Q: What surface does the binder cover? The target is a DNA transformation protein from Amaricoccus, possibly one domain of it, and the binder is a 79-residue minibinder.

Target: MLGGMAKARPEILDYYAELFEPLGVVEARRLFGGWQLLLDGRGFAFVISDVLYFRTDPPLRSELEGEGSRPFAYSRKDGREISTKLMSAPEADVDDPDALRAWAVRALAVG

Starting binder: MSPEARRILETYRRLVERVERHRRITAEKKRLLILFLDLVRQSFLRRAPHYGPERARALFERKMRNFDRVAREIDRYDQ

Folding the sequences together gives this model.
């Protein structure tokens, strides 16, 4: 049969769920062609095309840009590019669970 | 312990004390700031011993930038 599994949950989500578990109850839900991550019901990050992005406000965005992070952006059909508040995890930190948890704590404080 | 580790610990302790004593930061925000500081400290202490001197120094500088941004955040509450 047609599995409703055509867009199966990426394995990297299990990795991130385990990584962030010390901070609280981790949930992932499908959203916007990617997966939103929540801690204790509060959204803080997305995984899009296997890249981890943190939700940001202007100060956190600036900080992450200083670490080499790039925004998630997409093009609309009319050619306009929409840049989001989502900033990629710094490359230097992708293999550092403490660093990723630190950024998550910053993202949780947004808003 | 290395000079970098001593600086990380000293900076960590100073910033935690500044956050804890701050009169205008909410308890919830204090908790998140202190958790962030703790994670930055742990990131350095766990990774640096596995690096040679140049990479450990680069990591130290990155973590000190993380601490500096918390210091600026605290300063904004004073304005």

A: The binder's second helix lies along a target helix bearing Ala102, Val105 and Ala109, reaching the acidic Asp93, Asp96 and Asp98. Its third helix faces the target's Glu63 and Glu67. All structures and binding effects here are computed, not measured. Each step alters the reference, meaning the best binder so far.

Q: The first substitution is Q42L. The binder's Gln42 rests against the target's Asp98. Would predicted binding stay the same?

A: Yes, about the same, so the starting design remains the reference. The binder adopts a different pose, in which Leu42 has no steady partner.

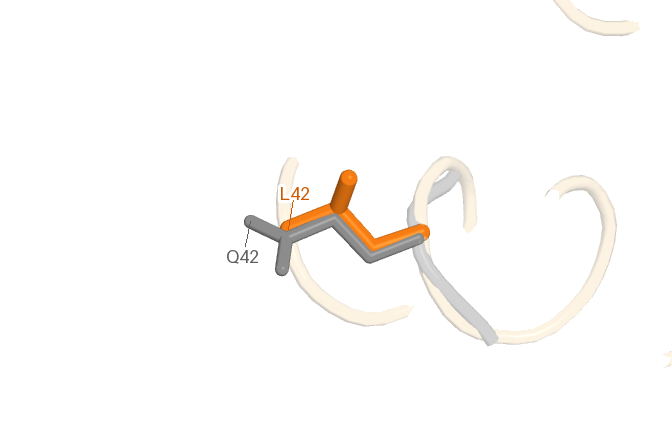
Q42L with the old binder overlaid on the new pose and no target residue in range; close-ups show old side chains gray, new ones orange and target residues blue. Only one of the repeated predictions is pictured each time, with dashes for its possible hydrogen bonds; the description keeps to bonds found in a majority of the models.

Q: The binder's Phe36 packs against the target's Ala102 and Arg106. Is F36Y predicted to be better, worse or equivalent?

A: Far better, and it becomes the reference. Tyr36 keeps those partners and adds Val105. The binder's Ser43 gains contact with Ala99, while its Lys63 loses a salt bridge to Asp93. Tyrosine preserves the ring and adds a hydroxyl, which may suit the polar edge of this patch.

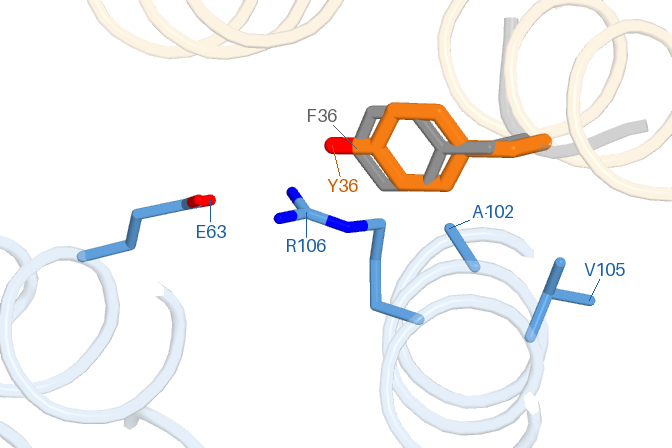
F36Y beside target Ala102, Val105 and Arg106.

Q: The binder's Leu39 sits against Arg101 and Ala102. Does L39K hold the target as well in the model?

A: No, it holds less well. The binder settles into another pose, with Lys39 against the target's Ile12, Val94 and Asp95. A positive charge probably fits poorly in the original spot beside Arg101.

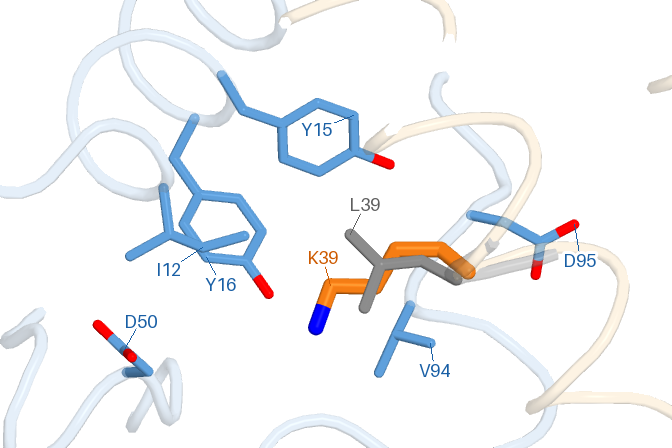
L39K with target Ile12, Val94 and Asp95, the old binder overlaid on the new pose.

Q: What is the predicted consequence of V40I+S43H? The binder's Val40 grazes Ala102, and its Ser43 hydrogen-bonds to Asp96 while touching Asp98 and Ala99.

A: Binding becomes much weaker, and no reliable pose emerges. Histidine may crowd a spot suited to serine, but this pair cannot separate the two effects.

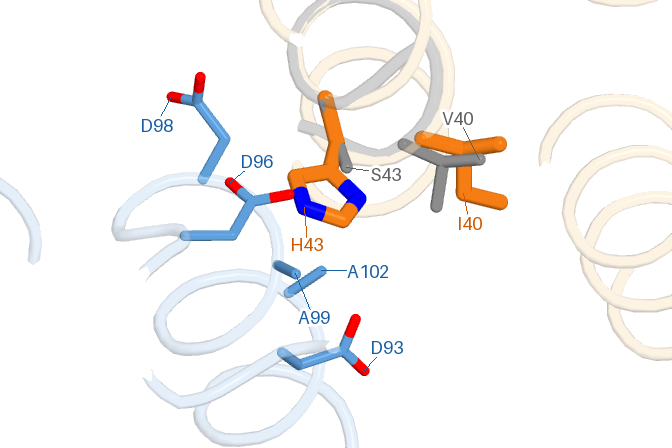
V40I+S43H overlaid on the reference pose, near target Asp96, Asp98, Ala99 and Ala102.

Q: If V40I, at that light contact with Ala102, were the only change, would predicted binding stay the same?

A: No, it would fall sharply. The pose shifts and Ile40 meets the target's Asp95. The binder loses contacts from Leu32 to Val105 and Ser43 to Ala99, plus the salt bridge from Arg47 to Asp96. Isoleucine's shape may fit badly here, and it could account for the previous loss even without histidine.

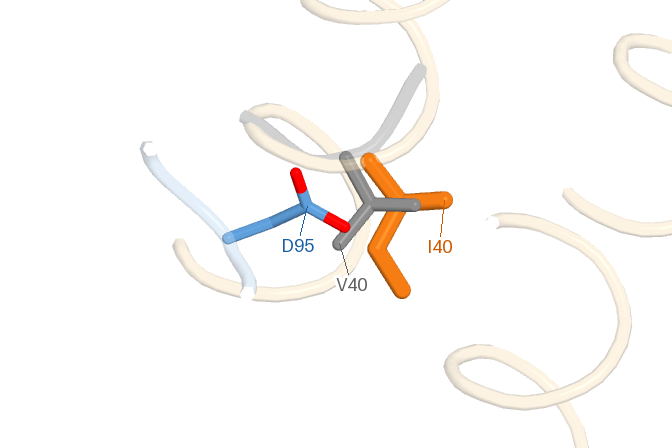
V40I with target Asp95, the old binder overlaid on the new pose.

Q: The binder's Arg62 forms salt bridges with Glu67 and Asp93. How does the model rate R62K?

A: Far worse. Lys62 only brushes Glu67, and the binder also loses the bridge from Arg65 to Glu67 and the contact from Ser43 to Ala99. The charge is unchanged, so arginine's reach and broad guanidinium group are probably what let it span the acids.

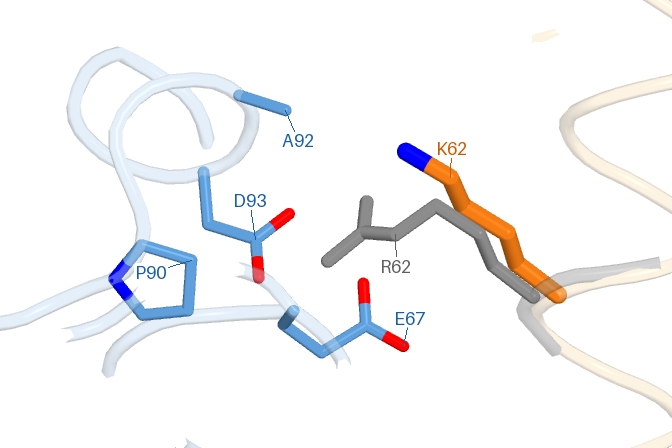
R62K near target Glu67 and Asp93.

Q: The binder's Arg46 lies against Asp98 and forms a salt bridge with it, close to the target's like-charged Arg101. Is R46M expected to hold on as well?

A: No, less well. Met46 hardly reaches Asp98. The salt bridge seems to be worth more than any relief from repulsion.

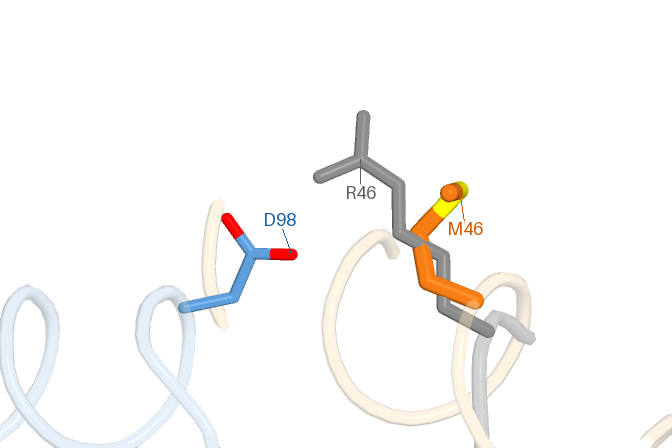
R46M beside target Asp98.

Q: Back at the binder's Leu39, against Arg101 and Ala102, what does L39R do to predicted binding?

A: It weakens it greatly. In a different pose, Arg39 touches the target's Ile12, Tyr15 and Val94 and hydrogen-bonds to the Asp50 backbone. Lysine and arginine both move the binder, suggesting that the original site favors a nonpolar side chain over a positive one.

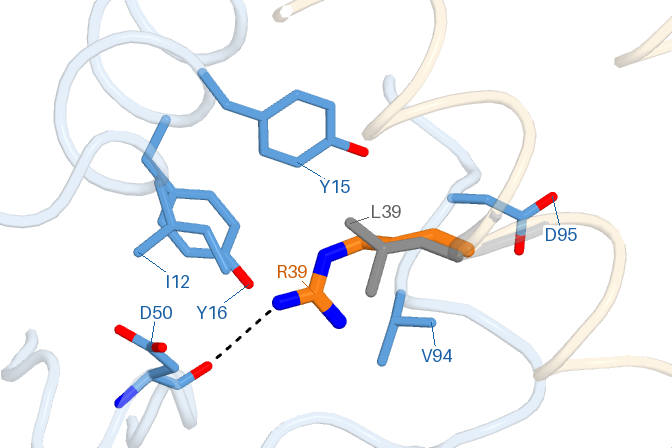
L39R with target Ile12, Tyr15, Asp50 and Val94, the old binder overlaid on the new pose.

Q: The binder's Lys29 skims Ala109, and its Gln42 touches Asp98. Would K29E+Q42L leave predicted binding unchanged?

A: No, it would drop greatly. The pose changes, and neither new residue has a steady partner. Added negative charge may be unwelcome near a largely acidic surface, though the contacts do not establish the cause.

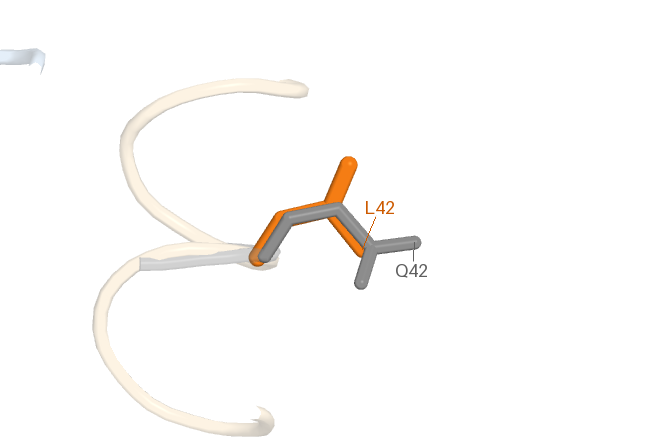
Q42L within K29E+Q42L, the old binder overlaid on the new pose, with no target residue in range.

Q: The binder's Tyr36 covers Ala102, Val105 and Arg106, and its Val40 grazes Ala102. Is Y36R+V40F better, worse or equivalent in the model?

A: About equivalent, so the reference stays. Arg36 touches Val105 and Arg106, despite sharing the latter's charge, and Phe40 takes over Ala102. The binder's Leu39 gains Asp98 and its Arg62 gains Ala92, while its Ser43 stops packing against Asp98 and Ala99. The new ring may compensate for the lost one. Since phenylalanine fits here, size alone is unlikely to explain V40I.

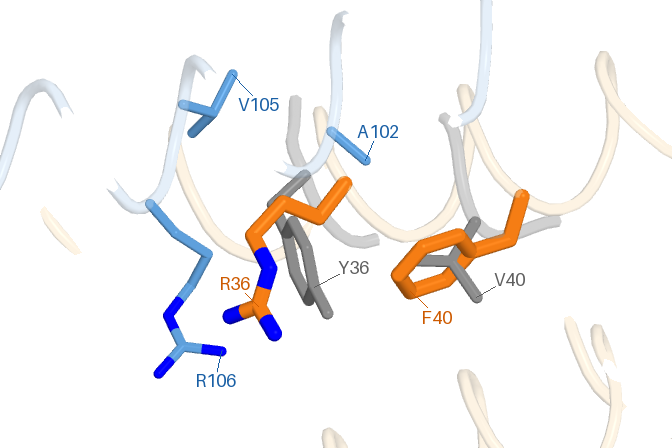
Y36R+V40F with target Ala102, Val105 and Arg106.

Q: The binder's Leu32 contacts Val105. Its Arg47 lies against Asp96, forms a salt bridge with it and hydrogen-bonds to the Asp95 backbone. Does L32V+R47T hold the modelled target as well?

A: No, far less well. The pose shifts, Val32 scarcely reaches Val105, and Thr47 offers just a hydrogen bond to Asp96. The binder's Arg46 also stops packing against Asp98. Shorter side chains probably loosen both ends of the contact strip, though their shares are unknown.

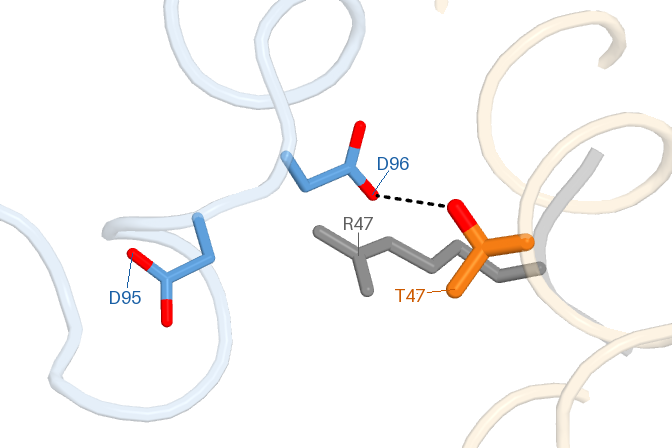
R47T within L32V+R47T, beside target Asp95 and Asp96.

Q: With the binder's Lys29 skimming Ala109 and its Gln42 touching Asp98, what effect is predicted for K29Q+Q42L?

A: Binding becomes stronger, and both substitutions enter the reference. Leu42 rests against Asp98, while Gln29 has no steady partner. This differs from K29E+Q42L only at position 29, so neutral glutamine is favored there over glutamate. Q42L alone made little difference on the starting design, but neither substitution is isolated on this background.

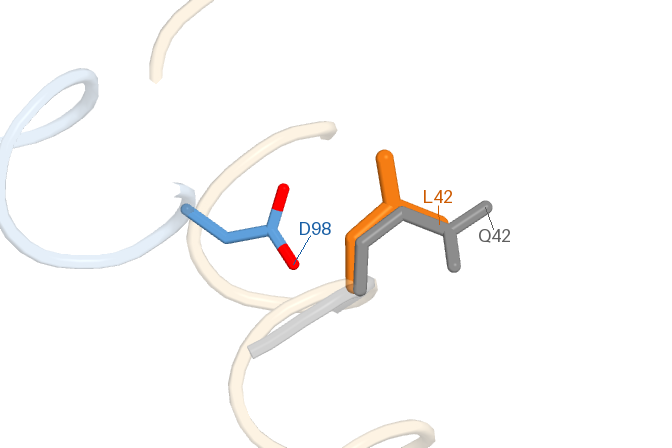
Q42L within K29Q+Q42L, beside target Asp98.

Q: The binder's Leu42 now contacts Asp98. Would predicted binding stay the same with L42F?

A: No, it would decrease greatly. Phe42 still touches Asp98, but the pose shifts. The rigid ring may be too bulky for this spot.

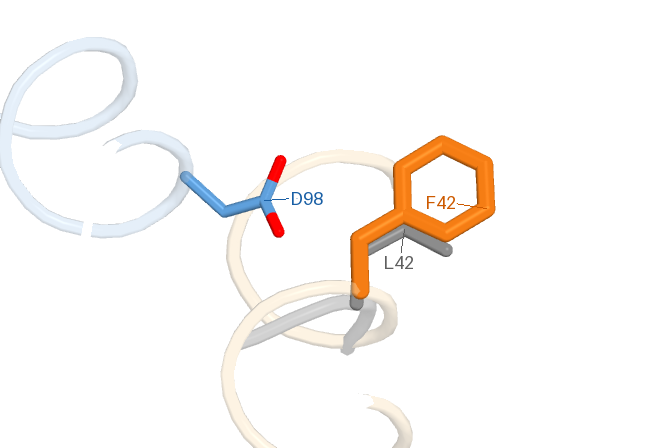
L42F beside target Asp98.

Q: The binder's Ser43 hydrogen-bonds to Asp96 and nestles against Asp98 and Ala99. How is S43D predicted to compare?

A: Far worse, with no dependable pose. Aspartate would put a negative charge beside the target's Asp96 and Asp98, probably trading a hydrogen bond for repulsion.

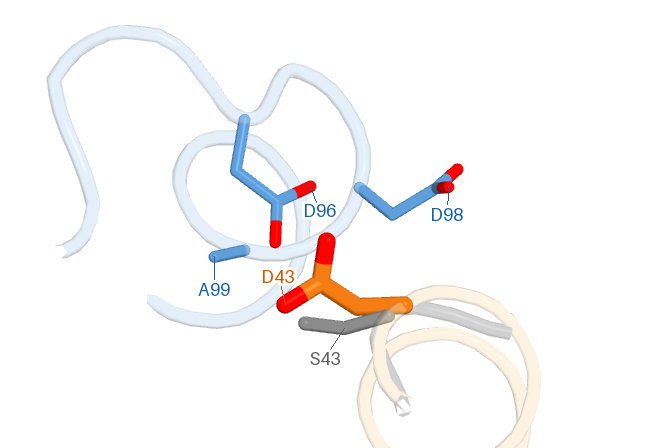
S43D overlaid on the reference pose, near target Asp96, Asp98 and Ala99.

Q: The binder's Arg46 pairs with Asp98, and its Arg62 with Glu67 and Asp93. Is R46A+R62F expected to hold on as well?

A: No, much less well, and the model cannot place it with confidence. Neither replacement can form salt bridges, a likely cause given the earlier losses at each position.

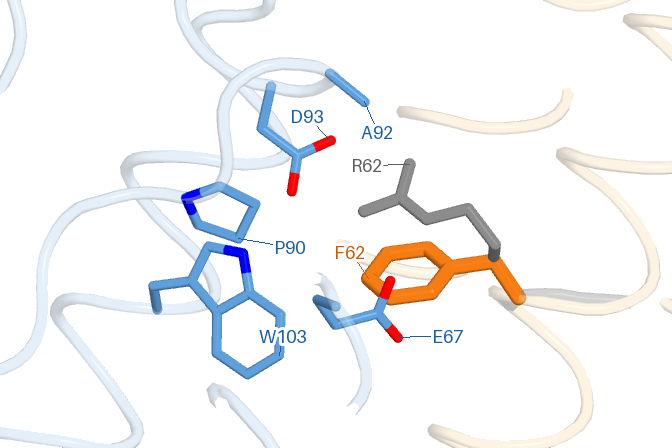
R62F within R46A+R62F, overlaid on the reference pose near target Glu67, Asp93 and Trp103.

Q: The binder's Ala27 has no steady partner, and its Asn66 lightly touches Glu63, Glu67 and Trp103. What does A27E+N66S do to predicted binding?

A: It leaves it about the same, and the reference is kept. Neither new residue makes a lasting contact, which suggests that these side chains contribute little.

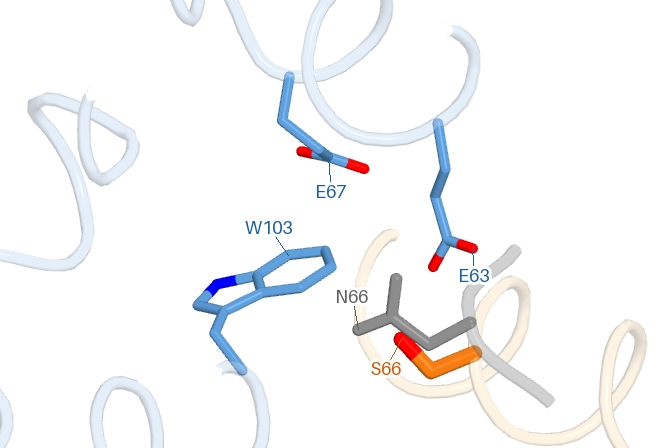
N66S within A27E+N66S, near target Glu63, Glu67 and Trp103.

Q: The binder's Arg62 bridges Glu67 and Asp93, while its Asn66 brushes Glu63, Glu67 and Trp103. Would R62N+N66G leave predicted binding unchanged?

A: No, it would fall steeply. Asn62 makes only a hydrogen bond to Glu67, Gly66 has no steady partner, and the binder's Arg69 comes near the target's like-charged Arg106. The lost salt bridges probably matter, and glycine may also destabilize the helix.

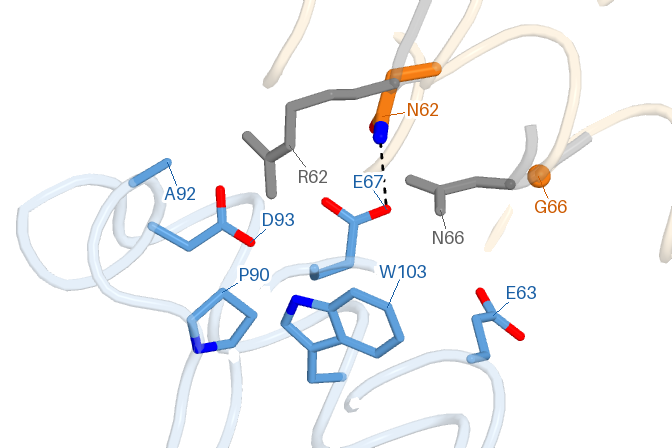
R62N+N66G near target Glu63, Glu67, Asp93 and Trp103.

Q: The binder's Asn66 has those same light contacts, and its Arg69 leans on Glu63. Is N66S+R69A predicted to be better, worse or equivalent?

A: Better, and both substitutions are kept. Ser66 has no steady partner, and Ala69 just grazes Glu63 and Arg106. Removing a positive charge near the target's Arg106 may help. N66S changed little alongside A27E, which points toward R69A without isolating it.

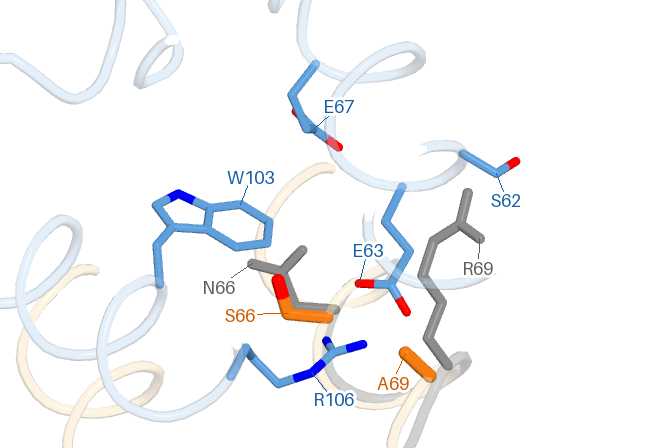
N66S+R69A near target Glu63, Glu67, Trp103 and Arg106.

Q: Which design is best overall?

A: The one carrying K29Q+F36Y+Q42L+N66S+R69A. It is predicted to bind far better than the starting design, with a confidently modelled interface.

Final binder: MSPEARRILETYRRLVERVERHRRITAEQKRLLILYLDLVRLSFLRRAPHYGPERARALFERKMRSFDAVAREIDRYDQ

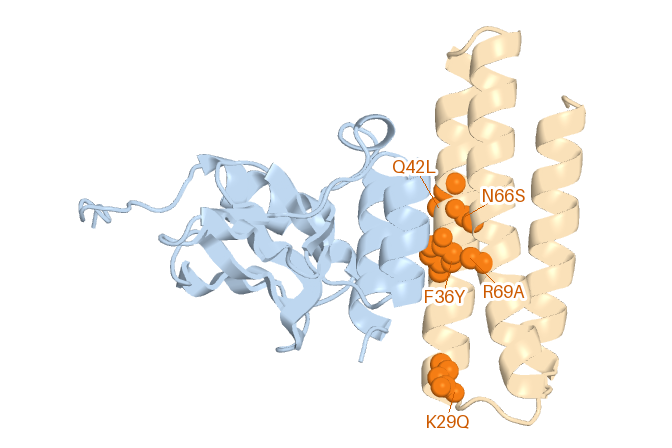
The final complex, with the target pale blue, the binder pale orange and side chains that differ from the start as orange spheres.

Q: What does this target want from a binder?

A: The predictions favor a largely nonpolar strip along the target's helix: binder Leu32 and Leu35 on Val105, Leu39 on Arg101 and Ala102, and Tyr36, preferred to phenylalanine, on Ala102 and Arg106.

At the acidic patch, they favor a small, neutral hydrogen-bond donor, binder Ser43, facing Asp96, with Leu42 against Asp98. Binder arginines supply the salt bridges: Arg46 to Asp98, Arg47 to Asp96, Arg62 to Glu67 and Asp93, and Arg65 to Glu67. Even lysine is a poor stand-in at 62. At the margins, the best design has neutral Gln29 and small Ser66 and Ala69, each introduced as part of a pair.

On the binder, the predictions argue against positive charge at 39, isoleucine at 40, phenylalanine at 42, aspartate at 43, glutamate at 29 alongside Leu42, and giving up the arginines that pair with the target's acids.